# Designing a nanobody against a DUF6429 protein

Our target was a DUF6429 domain-containing protein from Pseudomonadota, and the sequence used may represent a single domain. The site we will look at spanned a few strands and the loops beside them.

Target sequence: MGDPEIDVDLIDEAVLALMFLTLQREDRQLPIWRAWKSFDWAAMGRLHEKDLILDPVGKAKSVVITEEGRRRSEAAFYRLFACREESQATSEG

The binder was a nanobody of 120 residues.

Starting sequence: EVQLVESGGGLVQPGGSLRLSCTTSTSLSRIYLVGWYRQAPGKQRELVASIFNTGETFYADSMKGRFTISRDNARNTVFLEMNNLTTEDTAVYYCNAIVLDKDRYLPYYWGQGTQVTVSS

The two are predicted to dock like this:
Amino acid sequence: MGDPEIDVDLIDEAVLALMFLTLQREDRQLPIWRAWKSFDWAAMGRLHEKDLILDPVGKAKSVVITEEGRRRSEAAFYRLFACREESQATSEG
Amino acid sequence: EVQLVESGGGLVQPGGSLRLSCTTSTSLSRIYLVGWYRQAPGKQRELVASIFNTGETFYADSMKGRFTISRDNARNTVFLEMNNLTTEDTAVYYCNAIVLDKDRYLPYYWGQGTQVTVSS
Repeated sequence: MGDPEIDVDLIDEAVLALMFLTLQREDRQLPIWRAWKSFDWAAMGRLHEKDLILDPVGKAKSVVITEEGRRRSEAAFYRLFACREESQATSEG
Repeated sequence: EVQLVESGGGLVQPGGSLRLSCTTSTSLSRIYLVGWYRQAPGKQRELVASIFNTGETFYADSMKGRFTISRDNARNTVFLEMNNLTTEDTAVYYCNAIVLDKDRYLPYYWGQGTQVTVSS
């Protein structure tokens, strides 16, 4: 019996999707977004390497998310969790 | 501490153009985000456009297509090019810079503002 190989990019996508739920503006006058960072540290590090979040190391409970990170967090959230009434895609082709 | 010096404001006729400049006292590489804001008399200050250290830009919906923000890292300067101006663009325009700081709330700084007046 072999264990399945784990795709860490999918883990990172799931984490980023959940971060979307925690998005908040730093201030109503500033276009700076933060998200909570209480997730697996390896995933947080990879998200930082991908320029999706700023450096997660520090005392704050949240991290600044980049504009690309914010866009991808929203996209990932709806891709993973939105109800799909047209999801009867055929993979037999 | 970061100081911001705005320039380029003035009086212009409707349909005209202006280019505002914001020069920072520190390297733009230490500044995460530079933004232009404006405040008309009796109104709240509102975001016009911003540019990230990556060069990515954001525009308020009402300014799309007429205003362009850009940066010159060598001169530590961020520009706002404003085209097809109308009297509703009359305001004091402010530069704002947000500095990178991994350990706390991002510190930010405001310039003194420059007046833009659109009048025939």

Nothing here was measured experimentally: all structures and binding effects are computed predictions. Residues are numbered sequentially along each chain, without an antibody numbering scheme.

In the starting model, the binder's Tyr32 and Leu33, in CDR1, together covered target Pro31, Ile32, Leu54 and Val64. CDR2 reached target Glu67 and Arg71, CDR3 lay against target Leu30, Ile32 and Val64, and the framework met target Gln29 and Pro31. Each trial made a substitution in the best design so far and was compared with that design.

Trial 1. With Y32F, in CDR1, the nanobody was predicted to bind much more tightly. The ring, now without its hydroxyl, stayed against target Ile32 and Leu54 but left Val64. Elsewhere, binder Leu33 shifted from target Pro31 to Leu30, and binder Leu47 replaced Tyr37 as the hydrogen-bond partner of target Gln29. The gain may have reflected this wider rearrangement, since the ring's own contacts did not explain it. Phe32 was carried forward.

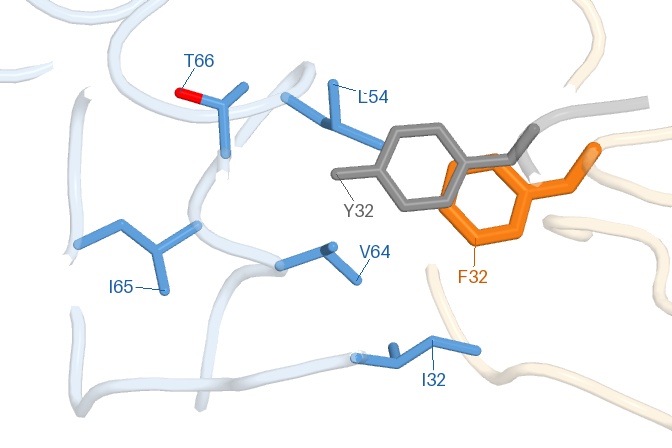
Y32F is shown with the old side chain in gray, the new one in orange, and target residues, including Ile32, Leu54 and Val64, in blue. Dashes in these pictures mark polar contacts in a single prediction; the text follows the consensus of the predictions, so the two can differ.

Trial 2. K102P, in CDR3, gave a far poorer predicted binder. Lysine had only grazed target Val57 and Gly58, and proline was similarly peripheral. Its neighbours suffered, however: binder Asp103 lost a backbone hydrogen bond to target Lys59, and binder Arg104 lost its salt bridge to target Asp55. Proline restricts the backbone and may have distorted this version of the loop. Lys102 stayed.

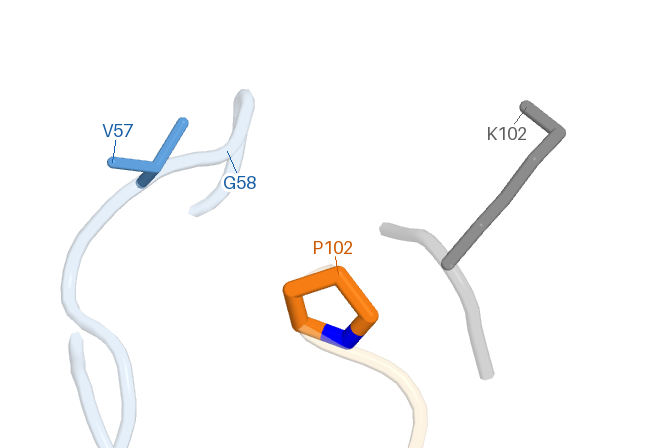
K102P is shown near target Val57 and Gly58, with the old binder laid onto the new pose.

Trial 3. L33I, in CDR1, left predicted binding essentially unchanged. Leucine had touched target Leu30 and Ile32, whereas isoleucine, which branches closer to the backbone, reached only Ile32. The missing contact apparently mattered little, and the substitution was not kept.

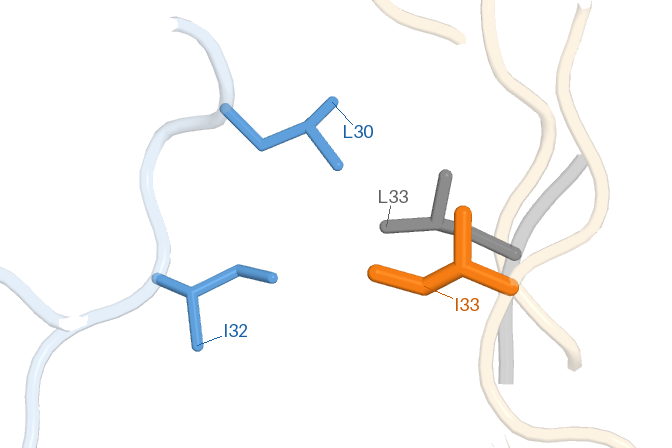
L33I is shown beside target Leu30 and Ile32.

Trial 4. After D103L, in CDR3, predicted binding was greatly reduced. Aspartate had rested against target Lys59 while its backbone hydrogen-bonded to the backbones of Lys59 and Ala60. With leucine, the complex could not be modelled reliably, so we have no new contacts to compare. Perhaps the small, charged side chain supported the loop shape needed for that pairing. Asp103 was retained.

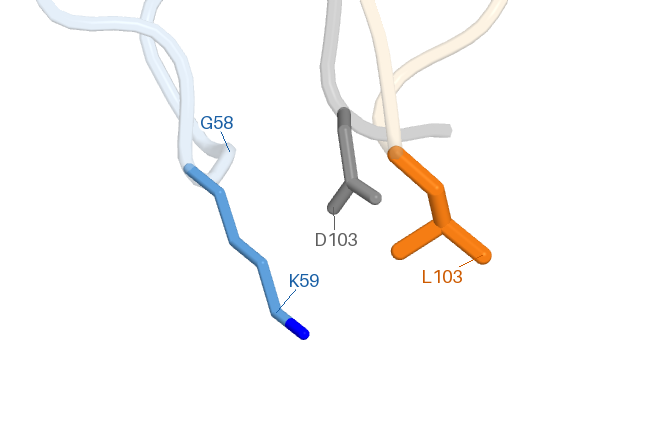
D103L is shown with target Gly58 and Lys59.

Trial 5. The Y105F variant, also in CDR3, was predicted to bind much more weakly. Tyrosine had lain against target Ala60, but phenylalanine found no lasting contact. Because they differ only by a hydroxyl, that group may have helped position the ring or the loop, although it showed no hydrogen bond to the target. Tyr105 remained.

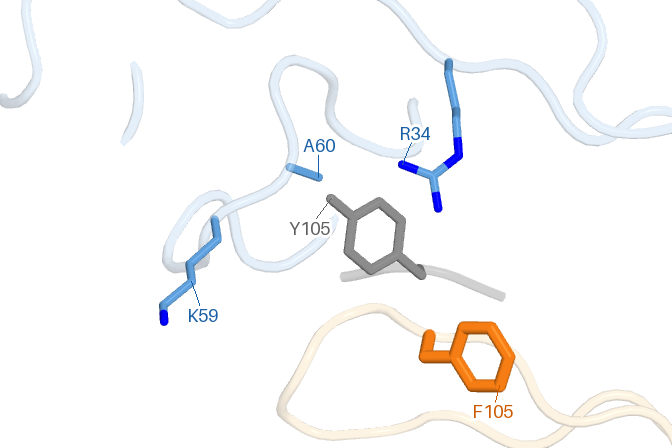
Y105F is shown with target Arg34, Lys59 and Ala60.

Trial 6. R104G, in CDR3, improved predicted binding. Arginine had packed against target Asp55, formed a salt bridge with it, and hydrogen-bonded to the backbone of target Val57. Glycine gave all that up, keeping only the backbone hydrogen bond to target Arg34. Contacts alone did not explain the gain; possibly glycine let the loop settle with less strain. Gly104 joined Phe32 in the best design so far.

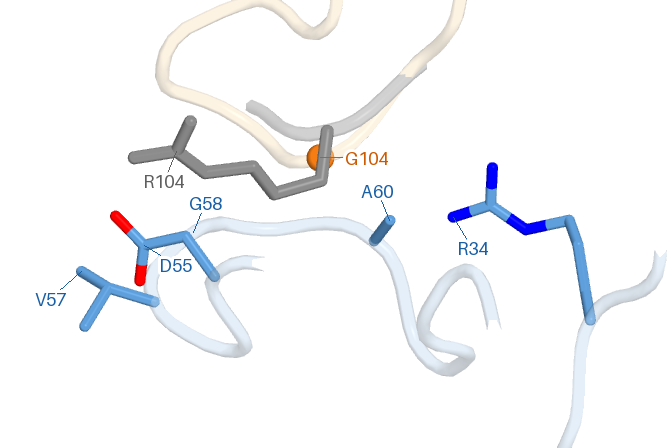
R104G is shown among target Arg34, Asp55, Val57, Gly58 and Ala60.

Trial 7. L33P, in CDR1, made no appreciable difference to predicted binding. Proline only brushed target Leu30 and Ile32, where leucine had packed. Meanwhile, binder Phe32 gained contact with target Val64, and binder Phe52 with target Ile32, which may have compensated. Leu33 was kept.

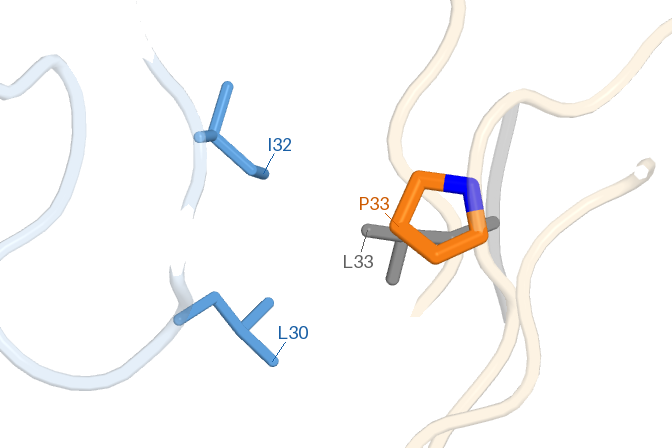
L33P is shown next to target Leu30 and Ile32.

Trial 8. K102P, now in the CDR3 containing Gly104, left predicted binding about the same. Both lysine and proline merely skimmed target Val57 and Gly58. Recall that this substitution was very costly in trial 2, when position 104 held arginine. A flexible glycine nearby may have absorbed proline's constraint. With nothing gained, Lys102 stayed.

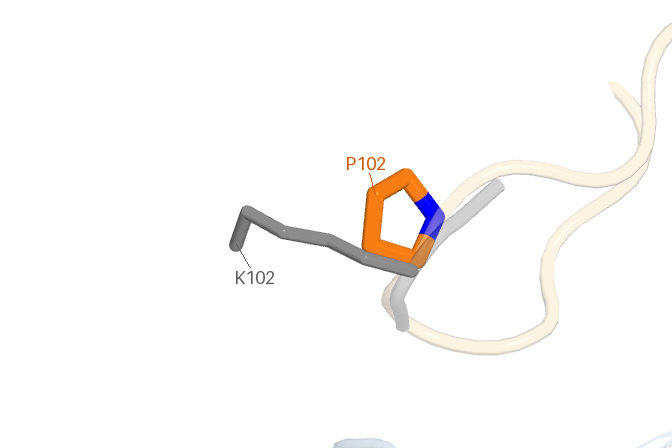
K102P is shown alone, with no target residue close enough to be drawn.

Trial 9. F58Y, in CDR2, produced neither a better nor a poorer predicted binder. Phenylalanine had contacted target Leu30 and Pro31, and tyrosine held on to Pro31 alone. The added hydroxyl seemed tolerable but made no hydrogen bond to the target, and it was not adopted.

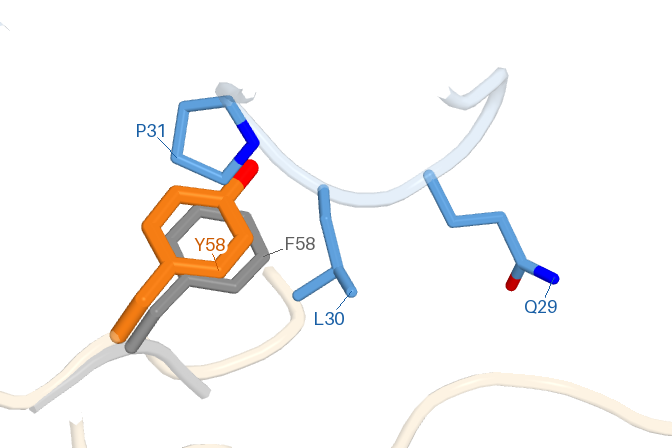
F58Y is shown beside target Gln29, Leu30 and Pro31.

Trial 10. F32Y restored the original CDR1 residue, and predicted binding was unchanged. The ring kept target Ile32 and Leu54 and regained Val64. Notice that reversing trial 1 did not reverse its large gain. Phenylalanine's advantage therefore seemed to depend on context, and with Gly104 present either ring served. Phe32 stayed in place.

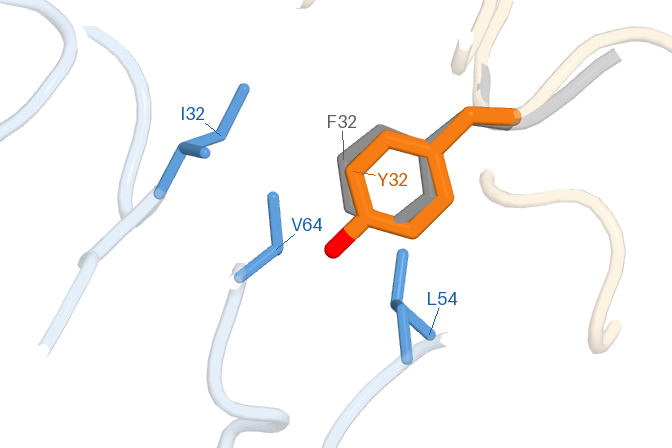
F32Y is shown with target Ile32, Leu54 and Val64.

Trial 11. With S50V, in CDR2, the design was predicted to bind about as tightly as before. Valine packed against target Leu30, which serine had scarcely reached, but binder Leu33 and Phe58 both lost their contact with that residue. The new packing apparently just replaced the old, and Ser50 was retained.

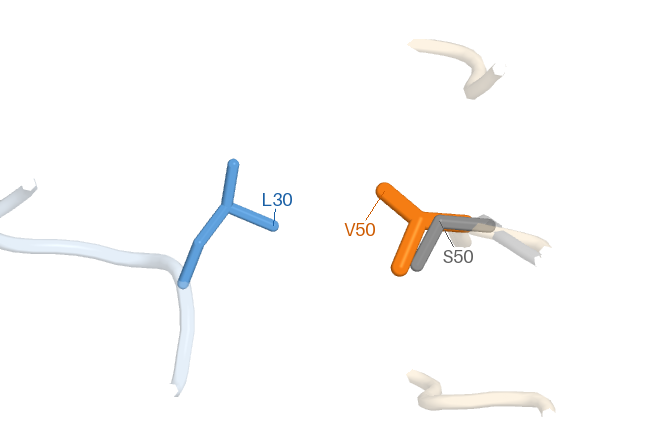
S50V is shown next to target Leu30.

Trial 12. Y108N, in CDR3, had no clear effect on predicted binding. Tyrosine had hydrogen-bonded to target Asp27, while the shorter asparagine made no persistent contact. That bond may have been worth little because water can satisfy the same groups. The substitution was set aside.

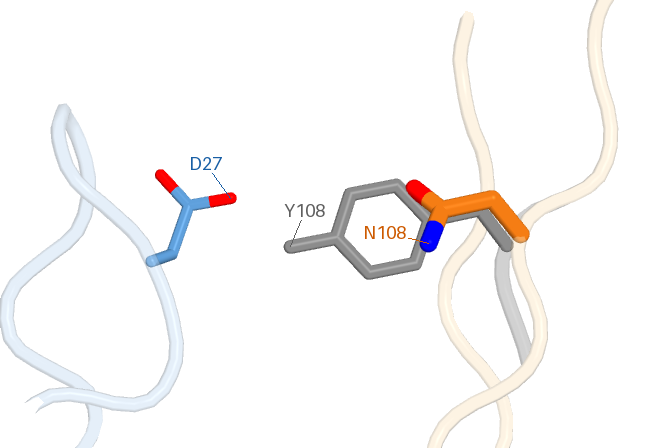
Y108N is shown with target Asp27.

Trial 13. L100Y, in CDR3, gave a better predicted binder. Leucine had contacted only target Leu54. Tyrosine kept that contact, extended over target Asp55 and Val64, and hydrogen-bonded to the backbone of Asp55. A broad ring with a polar tip plausibly suited this hydrophobic patch bordered by accessible backbone, though we cannot separate the packing from the hydrogen bond. Tyr100 was carried forward with Phe32 and Gly104.

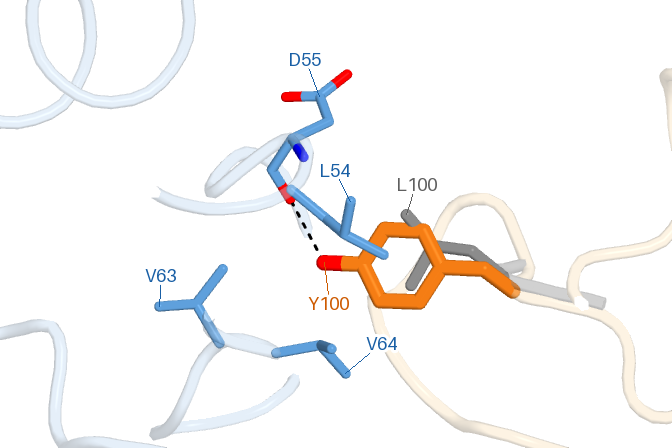
L100Y is shown among target Leu54, Asp55, Val63 and Val64.

Trial 14. F58Y, in CDR2 of the design now carrying Tyr100, left predicted binding unchanged. This time tyrosine preserved the contacts with both target Leu30 and Pro31. Together with trial 9, this suggested that the surface accepted either ring. Phe58 remained.

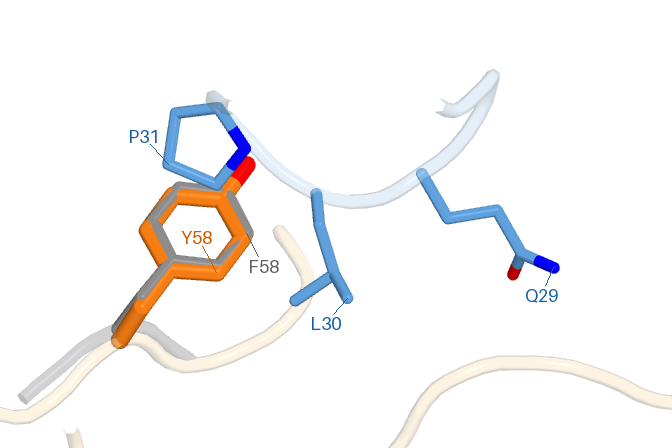
F58Y is shown near target Gln29, Leu30 and Pro31.

Trial 15. E56R, a charge reversal in CDR2, yielded a comparable predicted binder. Glutamate by now had no stable contact with the target, whereas arginine formed a salt bridge with target Glu67. The cost of ordering a long side chain and stripping water from the charges may have cancelled the attraction. Glu56 was kept.

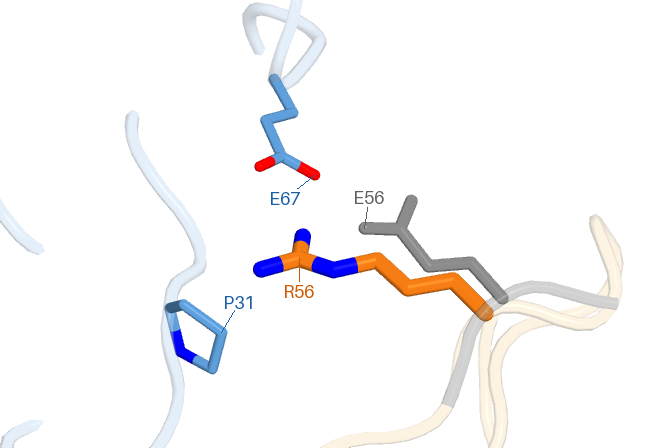
E56R is shown with target Pro31 and Glu67.

Trial 16. After I98V, in CDR3, predicted binding stayed about the same. Isoleucine had lightly touched target Leu30 and Ile32, and the smaller valine grazed only Leu30. There was probably little packing to lose, and the substitution was not taken up.

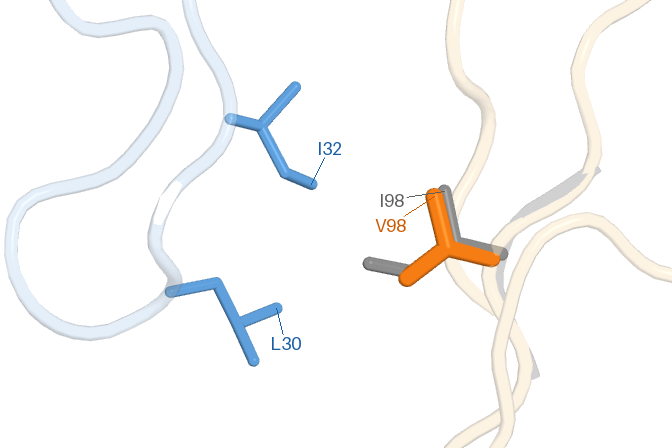
I98V is shown beside target Leu30 and Ile32.

The best design overall came from trial 13 and carried Y32F/L100Y/R104G. It was predicted to bind much more tightly than the starting nanobody, and its interface was modelled with confidence.

Final sequence: EVQLVESGGGLVQPGGSLRLSCTTSTSLSRIFLVGWYRQAPGKQRELVASIFNTGETFYADSMKGRFTISRDNARNTVFLEMNNLTTEDTAVYYCNAIVYDKDGYLPYYWGQGTQVTVSS

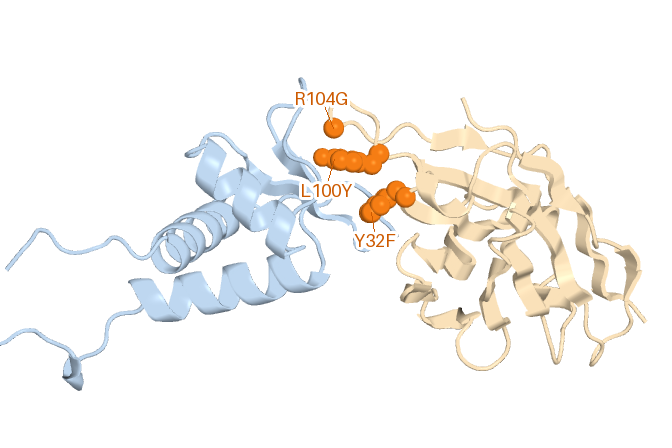
The whole final complex is shown with the target in pale blue, the binder in pale orange, and the side chains that differ from the start as orange spheres.

So what did this target want from a binder? The predictions favored aromatic residues over the hydrophobic patch formed by target Ile32, Leu54 and Val64. That meant tyrosine at binder position 100, where it also bonded to the target backbone, and a ring at position 32, where phenylalanine was preferred with Arg104 but tyrosine did as well with Gly104. Further along CDR3, they favored Asp103 pairing its backbone with target Lys59 and Ala60, a flexible Gly104 beside target Arg34, and Tyr105, hydroxyl included, against target Ala60.

Around target Leu30 and Pro31, hydrophobic binder residues at positions 33, 47, 52 and 58 completed the modelled interface, and the substitutions tried at 33 and 58 were tolerated without benefit. The predictions argued against leucine at 103, phenylalanine at 105, and proline at 102 alongside Arg104. They also gave little reason to chase salt bridges here: adding one at position 56 changed nothing, and predicted binding improved when glycine replaced the arginine that made one at position 104.